Scientist: The target is ferrous iron transport protein A from Turicimonas muris, and the binder is a 91-residue minibinder.

Target sequence: MPHANLTQVSLCDVPVNQVCTLVKWGALDEPTVQRLNQTGILLGVTIRVAEQTISGPVVVVLNDSRLAIGTEIAKELKVVLGERNAS

Starting binder: SNIDLLILRKDPKSGFYVPVVDTDKGPVKFDSKMAKSLEEAFEYALRFVEDFLEEEVKKGKITKEEAKRRLRTFKRVLKRMVEELKEEEEQ

Computed backbone of the complex, before any changes:
């Protein structure tokens, strides 16, 4: 089924060097989402995880920025693994 | 009492690097130093993290031991961010 590739995981669970697409904000409140949007973190963006840490930040590559996203934010970000448009 | 986002990118117009920091209590104005190299940007960001953690210890929000553990983690994280940017520039 074409929907098998829509399995959502937390950003914290994405393997290093895996590309994923942000699909949900989880339990983040609206002010936090607004701050994330201002940095370029938007639903539908492509993210590559460069580093995972134990109970610490997740390092991601997003466009021309390198970001360390703190655990409390990263655990709430829901993503779908793989490239966005593999048609 | 957490750093929610630490961002490192090159300003394409000036060629300088600007770290950006956002905390769980909202944005904190980072000292607006413009780094002329990735190494300088690393040093600016690391010094900010050190100062932030020292202030959290002074406020009693974390212990000195926890601050040391977090500093080691942030140092590794910043090195990875610099490596990712350096690889992109060297292509």
């Amino acid at each position: 089924m074409p929907h098998a590739n829509l399995t959502q995981v937390s950003l914290c669970d994405v393997p290093v060097n895996q590309v994923c697409t942000l699909v949900k904000w989880g339990a983040l409140d609206e002010p936090t989402v607004q701050r994330l949007n201002q940095t370029g973190i938007l639903l539908g963006v492509t993210i590559r995880v460069a580093e995972q840490t134990i109970s610490g930040p997740v390092v991601v590559v997003l466009n021309d920025s390198r970001l360390a996203i703190g655990t409390e934010i990263a655990k709430e970000l829901k993503v779908v693994l793989g490239e966005r448009n593999a048609s | 009492s957490n750093i929610d986002l630490l961002i490192l990118r090159k300003d394409p117009k000036s060629g300088f690097y600007v770290p950006v920091v956002d905390t769980d209590k909202g944005p904190v104005k980072f000292d607006s130093k413009m780094a002329k190299s990735l190494e300088e940007a690393f040093e600016y960001a690391l010094r900010f993290v050190e100062d932030f953690l020292e202030e959290e210890v002074k406020k009693g929000k974390i212990t000195k031991e926890e601050a040391k553990r977090r500093l080691r983690t942030f140092k590794r994280v910043l090195k990875r961010m610099v490596e990712e940017l350096k690889e992109e520039e060297e292509q």

Where do they meet?

Colleague: The binder's first strand pairs with the target's backbone from Arg66 to Gly70, while its second helix lies across target Ala50, Pro57 and Val59. Both the structures and the changes in binding are computed rather than measured.

Scientist: What does L6N do in the binder's first strand?

Colleague: Predicted affinity is far lower. Leu6 makes a backbone hydrogen bond with target Ala68, and the mutant has no reliable pose. Asparagine has the same backbone groups, so its polarity or weaker preference for strands may be responsible.

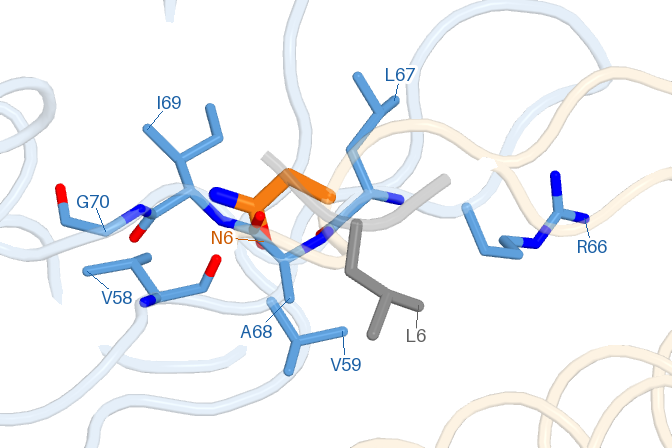
L6N laid onto the parent's pose near target Ala68, with the old side chain gray, the new one orange and target residues blue. Throughout, dashed lines are the polar contacts of just the one model drawn; some don't hold up in repeat predictions, and the text doesn't count them.

Scientist: And M81Y, in the second helix?

Colleague: The modelled interaction gets much weaker. Met81 nestles against target Val59, Arg66 and Leu67. With tyrosine the binder cannot be placed confidently, perhaps because a rigid ring is too bulky there.

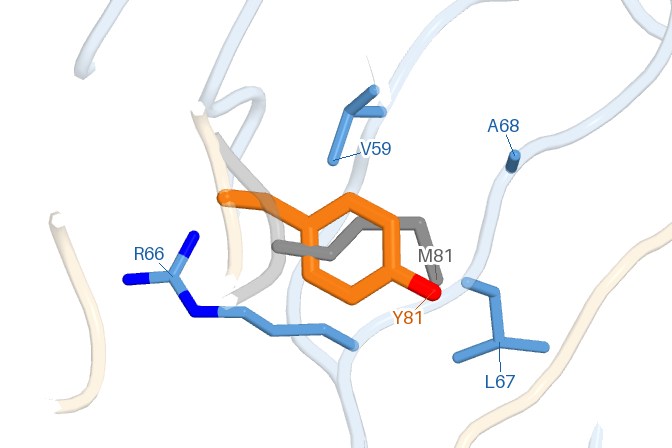
M81Y beside target Val59, Arg66 and Leu67.

Scientist: How about T73F in that helix?

Colleague: It is predicted to bind far worse. Thr73 only grazes target Thr53 and Pro57. Phenylalanine may not fit that margin, though its pose is too uncertain to tell.

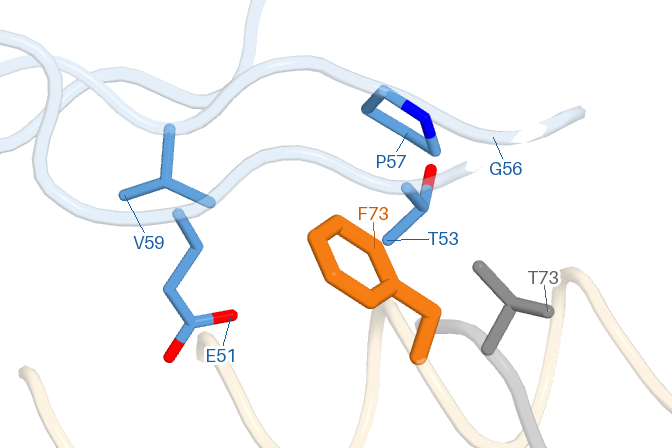
T73F near target Thr53 and Pro57.

Scientist: What about R80K, also in that helix?

Colleague: Predicted affinity is higher, and this design becomes the parent for further mutations. Arg80 touches target Ala50 and Glu51 and hydrogen-bonds to the Ala50 backbone. Lysine retains the positive charge but only the Ala50 packing, so the contacts don't explain the gain.

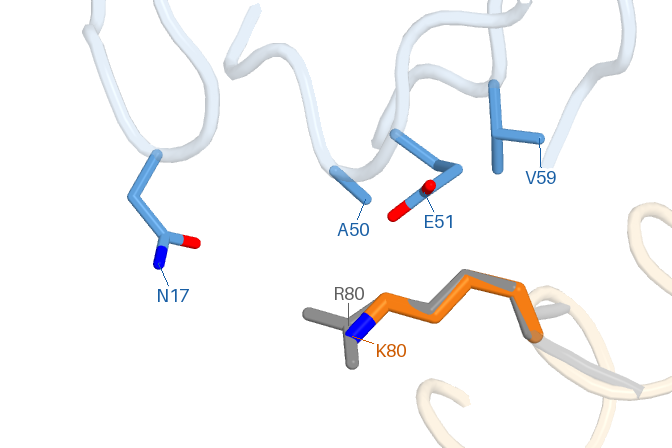
R80K beside target Ala50 and Glu51.

Scientist: What happens with D4W in the first strand?

Colleague: Predicted affinity is about the same, so the parent stays. Tryptophan gives up a salt bridge to target Arg35 but lies against target Thr32 and Arg35 and hydrogen-bonds to Glu72. The backbone bond to target Gly70 survives, and the exchanges may cancel out.

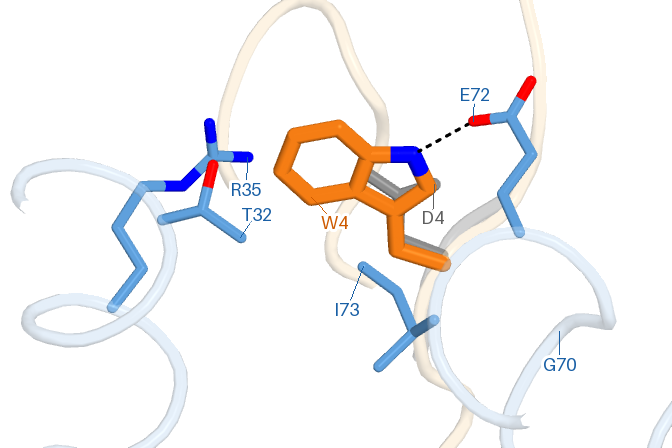
D4W among target Thr32, Arg35, Gly70 and Glu72.

Scientist: And E84K, in the second helix?

Colleague: That design is predicted to bind more weakly. Glu84 forms a salt bridge with target Arg48. Lysine loses it and puts a positive charge beside target Arg66, where repulsion probably adds to the cost.

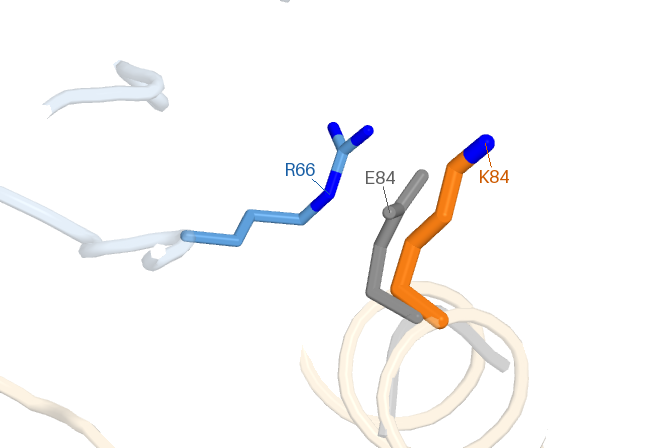
E84K near target Arg66, with the parent laid onto the new pose.

Scientist: How does L5D fare in the first strand?

Colleague: It is predicted to bind far more weakly. Leu5 rests against target Leu36 and Ile69, and aspartate leaves no dependable pose. Burying a charge in that hydrophobic patch is likely costly.

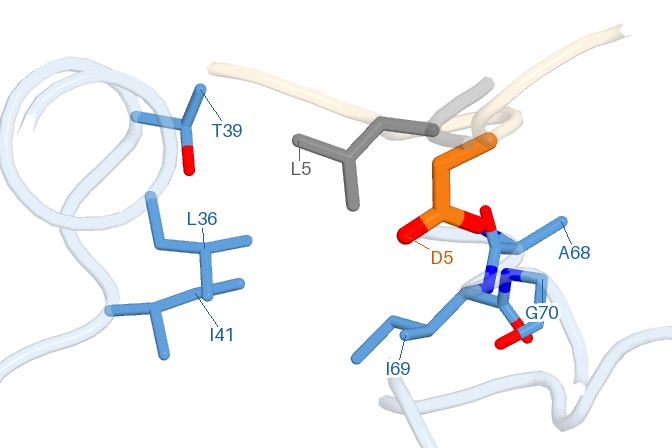
L5D laid onto the parent's pose near target Leu36 and Ile69.

Scientist: And L8A, further along?

Colleague: Predicted affinity is much lower, with no trustworthy pose. Leu8 shares a backbone hydrogen bond with target Arg66, which alanine could also make. The larger side chain may instead help hold the binder's strand in shape.

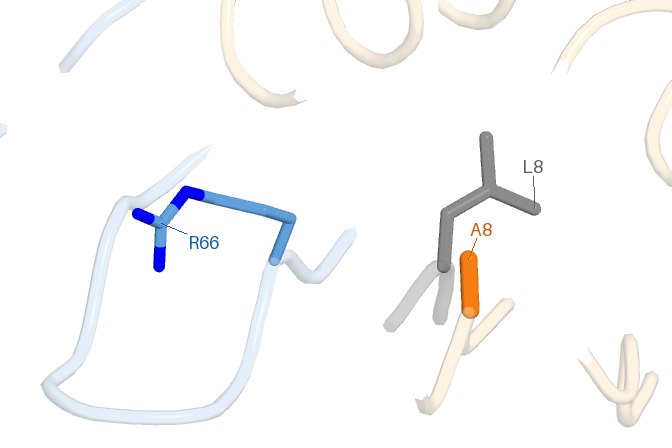
L8A beside target Arg66.

Scientist: What does M81L do?

Colleague: The modelled interaction gets stronger, and the mutation is carried forward. Leucine keeps methionine's contacts with target Arg66 and Leu67, though here not those with Val59 and Ala68, while binder Lys80 now reaches target Val59. A compact, less flexible hydrophobic side chain may suit this spot better than methionine or tyrosine.

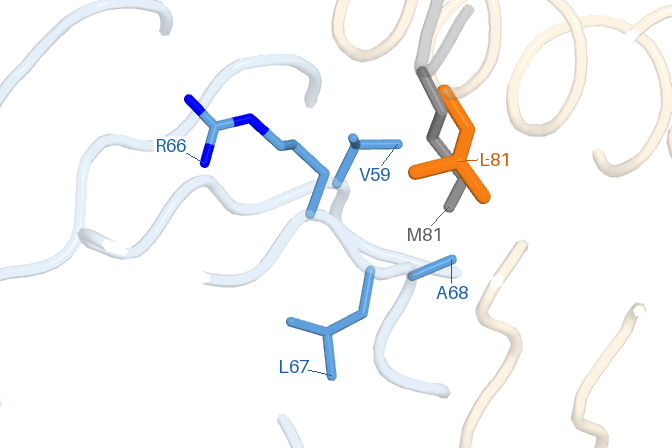
M81L among target Val59, Arg66, Leu67 and Ala68.

Scientist: And K80L next door?

Colleague: Predicted affinity is far lower. Lys80 spans target Ala50, Glu51 and Val59, whereas leucine touches only Glu51. Binder Glu84 also switches its salt bridge from target Arg48 to Arg66. Losing both reach and charge may unsettle this part of the helix.

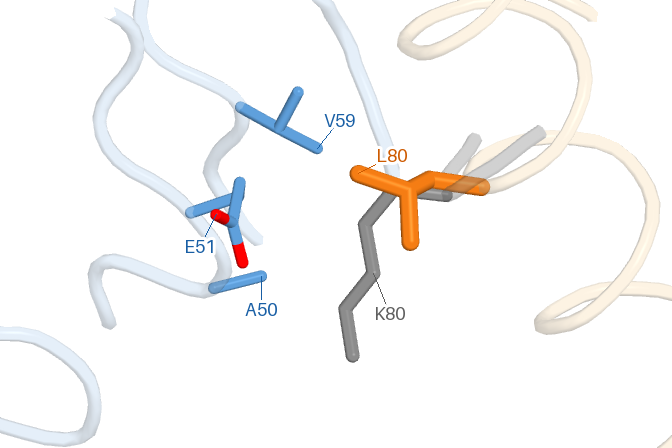
K80L near target Ala50, Glu51 and Val59.

Scientist: What about D22Q, in the second strand?

Colleague: The modelled interaction is essentially unchanged, and the parent keeps Asp22. Its salt bridge to target Arg35 becomes a hydrogen bond with the packing preserved, so a neutral polar partner seems sufficient.

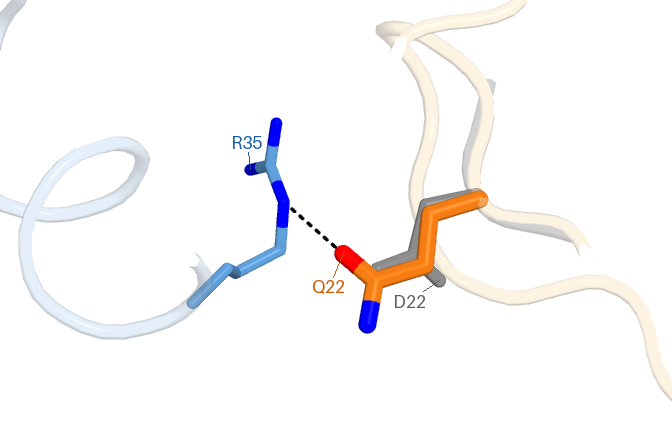
D22Q beside target Arg35.

Scientist: How does K80Q compare with the parent?

Colleague: It is predicted to bind worse. Glutamine touches target Ala50, Glu51 and Val59 just as lysine does. Together with the leucine result, that suggests positive charge near target Glu51 matters.

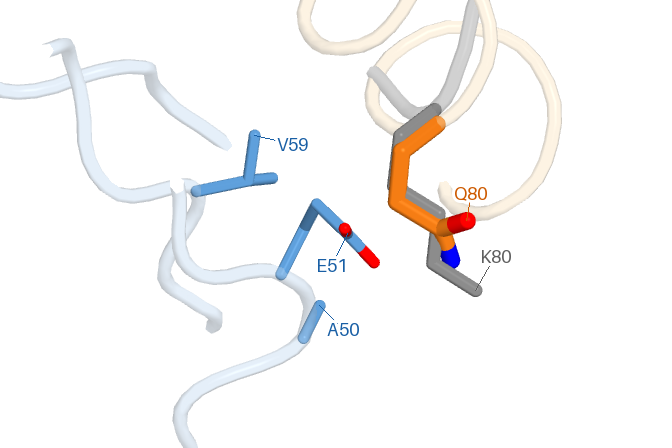
K80Q near target Ala50, Glu51 and Val59.

Scientist: And V77T, a helical turn earlier?

Colleague: The modelled interaction gets far weaker, and the binder's placement becomes uncertain. Val77 sits against target Pro57 and Val59. Threonine is similar in shape, so its hydroxyl on this nonpolar surface is the likely problem.

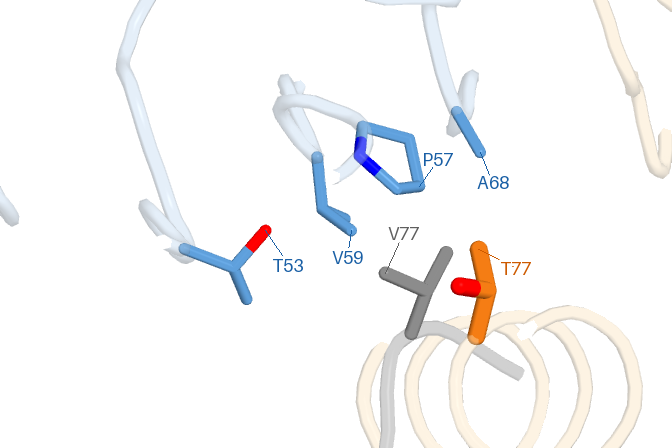
V77T beside target Pro57 and Val59.

Scientist: What about I3Y, in the loop before the first strand?

Colleague: It is predicted to bind much worse, with no convincing pose. Ile3 merely brushes target Gly70, so its contacts leave the loss unexplained.

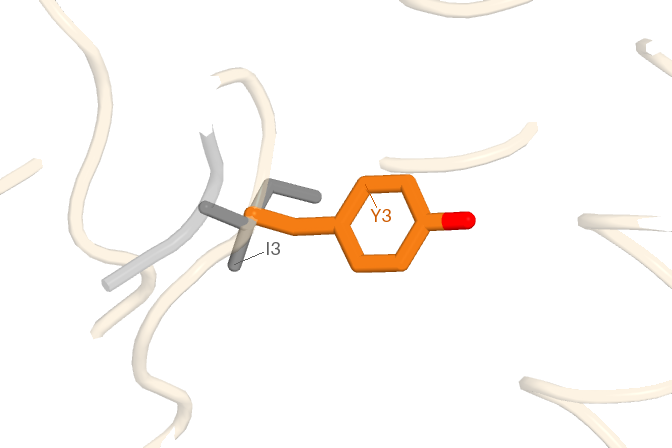
I3Y, with no target residue close enough to be drawn.

Scientist: What does V77A do?

Colleague: This design is predicted to bind more tightly and becomes the parent. Alanine keeps contact with target Pro57 and loses Val59, while binder Arg69 gains a hydrogen bond to the backbone of target Ser55. A smaller side chain may let the helix settle without threonine's polar penalty, and alanine also favors helices more than valine or threonine does.

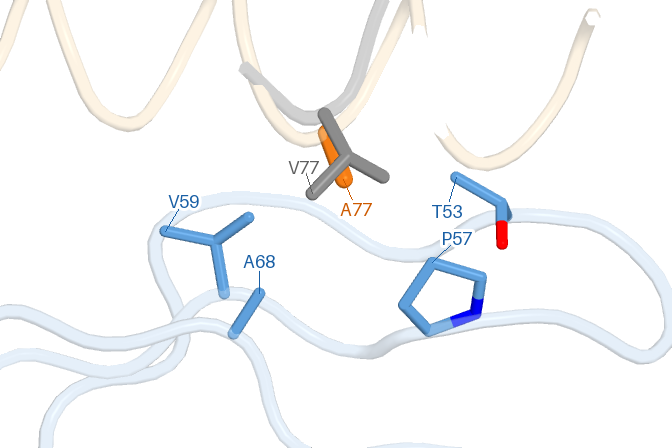
V77A beside target Pro57 and Val59.

Scientist: And D4S?

Colleague: Predicted affinity is lower. Serine keeps the backbone bond to target Gly70 and the contact with Ile73, although binder Asn2 loses touch with target Glu72. Asp4 has no salt bridge in this parent, and neutral tryptophan is tolerated in an earlier one, so the cause is unclear.

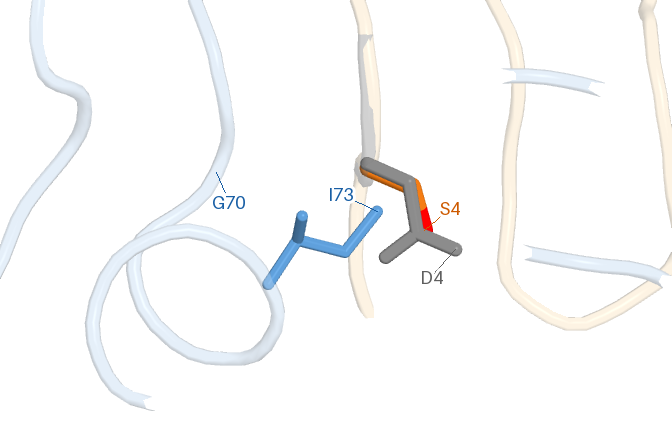
D4S near target Gly70 and Ile73.

Scientist: Which design is best overall?

Colleague: The one carrying V77A+R80K+M81L, which is predicted to bind far better than the starting binder and has a confidently modelled interface.

Its sequence: SNIDLLILRKDPKSGFYVPVVDTDKGPVKFDSKMAKSLEEAFEYALRFVEDFLEEEVKKGKITKEEAKRRLRTFKRALKKLVEELKEEEEQ

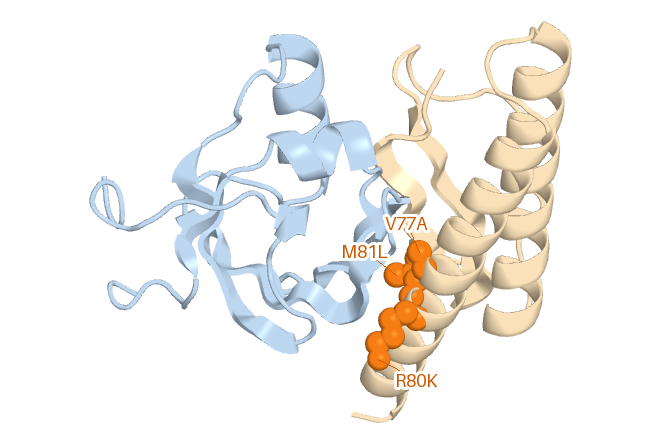
The final complex, with the target pale blue, the binder pale orange and the V77A+R80K+M81L side chains as orange spheres.

Scientist: So what does this target want from a binder?

Colleague: The predictions favor a strand whose residues 4 and 6 pair with the backbone of target Gly70 and Ala68. Hydrophobic binder Leu5 covers target Leu36 and Ile69, and binder Ile7 covers target Thr39 and Leu67. Binder Ile3, Leu6 and Leu8 also seem worth keeping.

On the binder's helix, they favor small, nonpolar alanine at 77 against target Pro57, and leucine at 81 against target Leu67. Complementary charges flank these: binder Lys80 near target Glu51, and binder Glu84 and Glu88 facing target Arg48 and Arg66.

The binder tolerates tryptophan at 4 and glutamine at 22. The predictions disfavor aromatic rings at 3, 73 and 81, polar replacements at 5, 6 and 77, serine at 4, alanine at 8, a neutral residue at 80 and a positive charge at 84.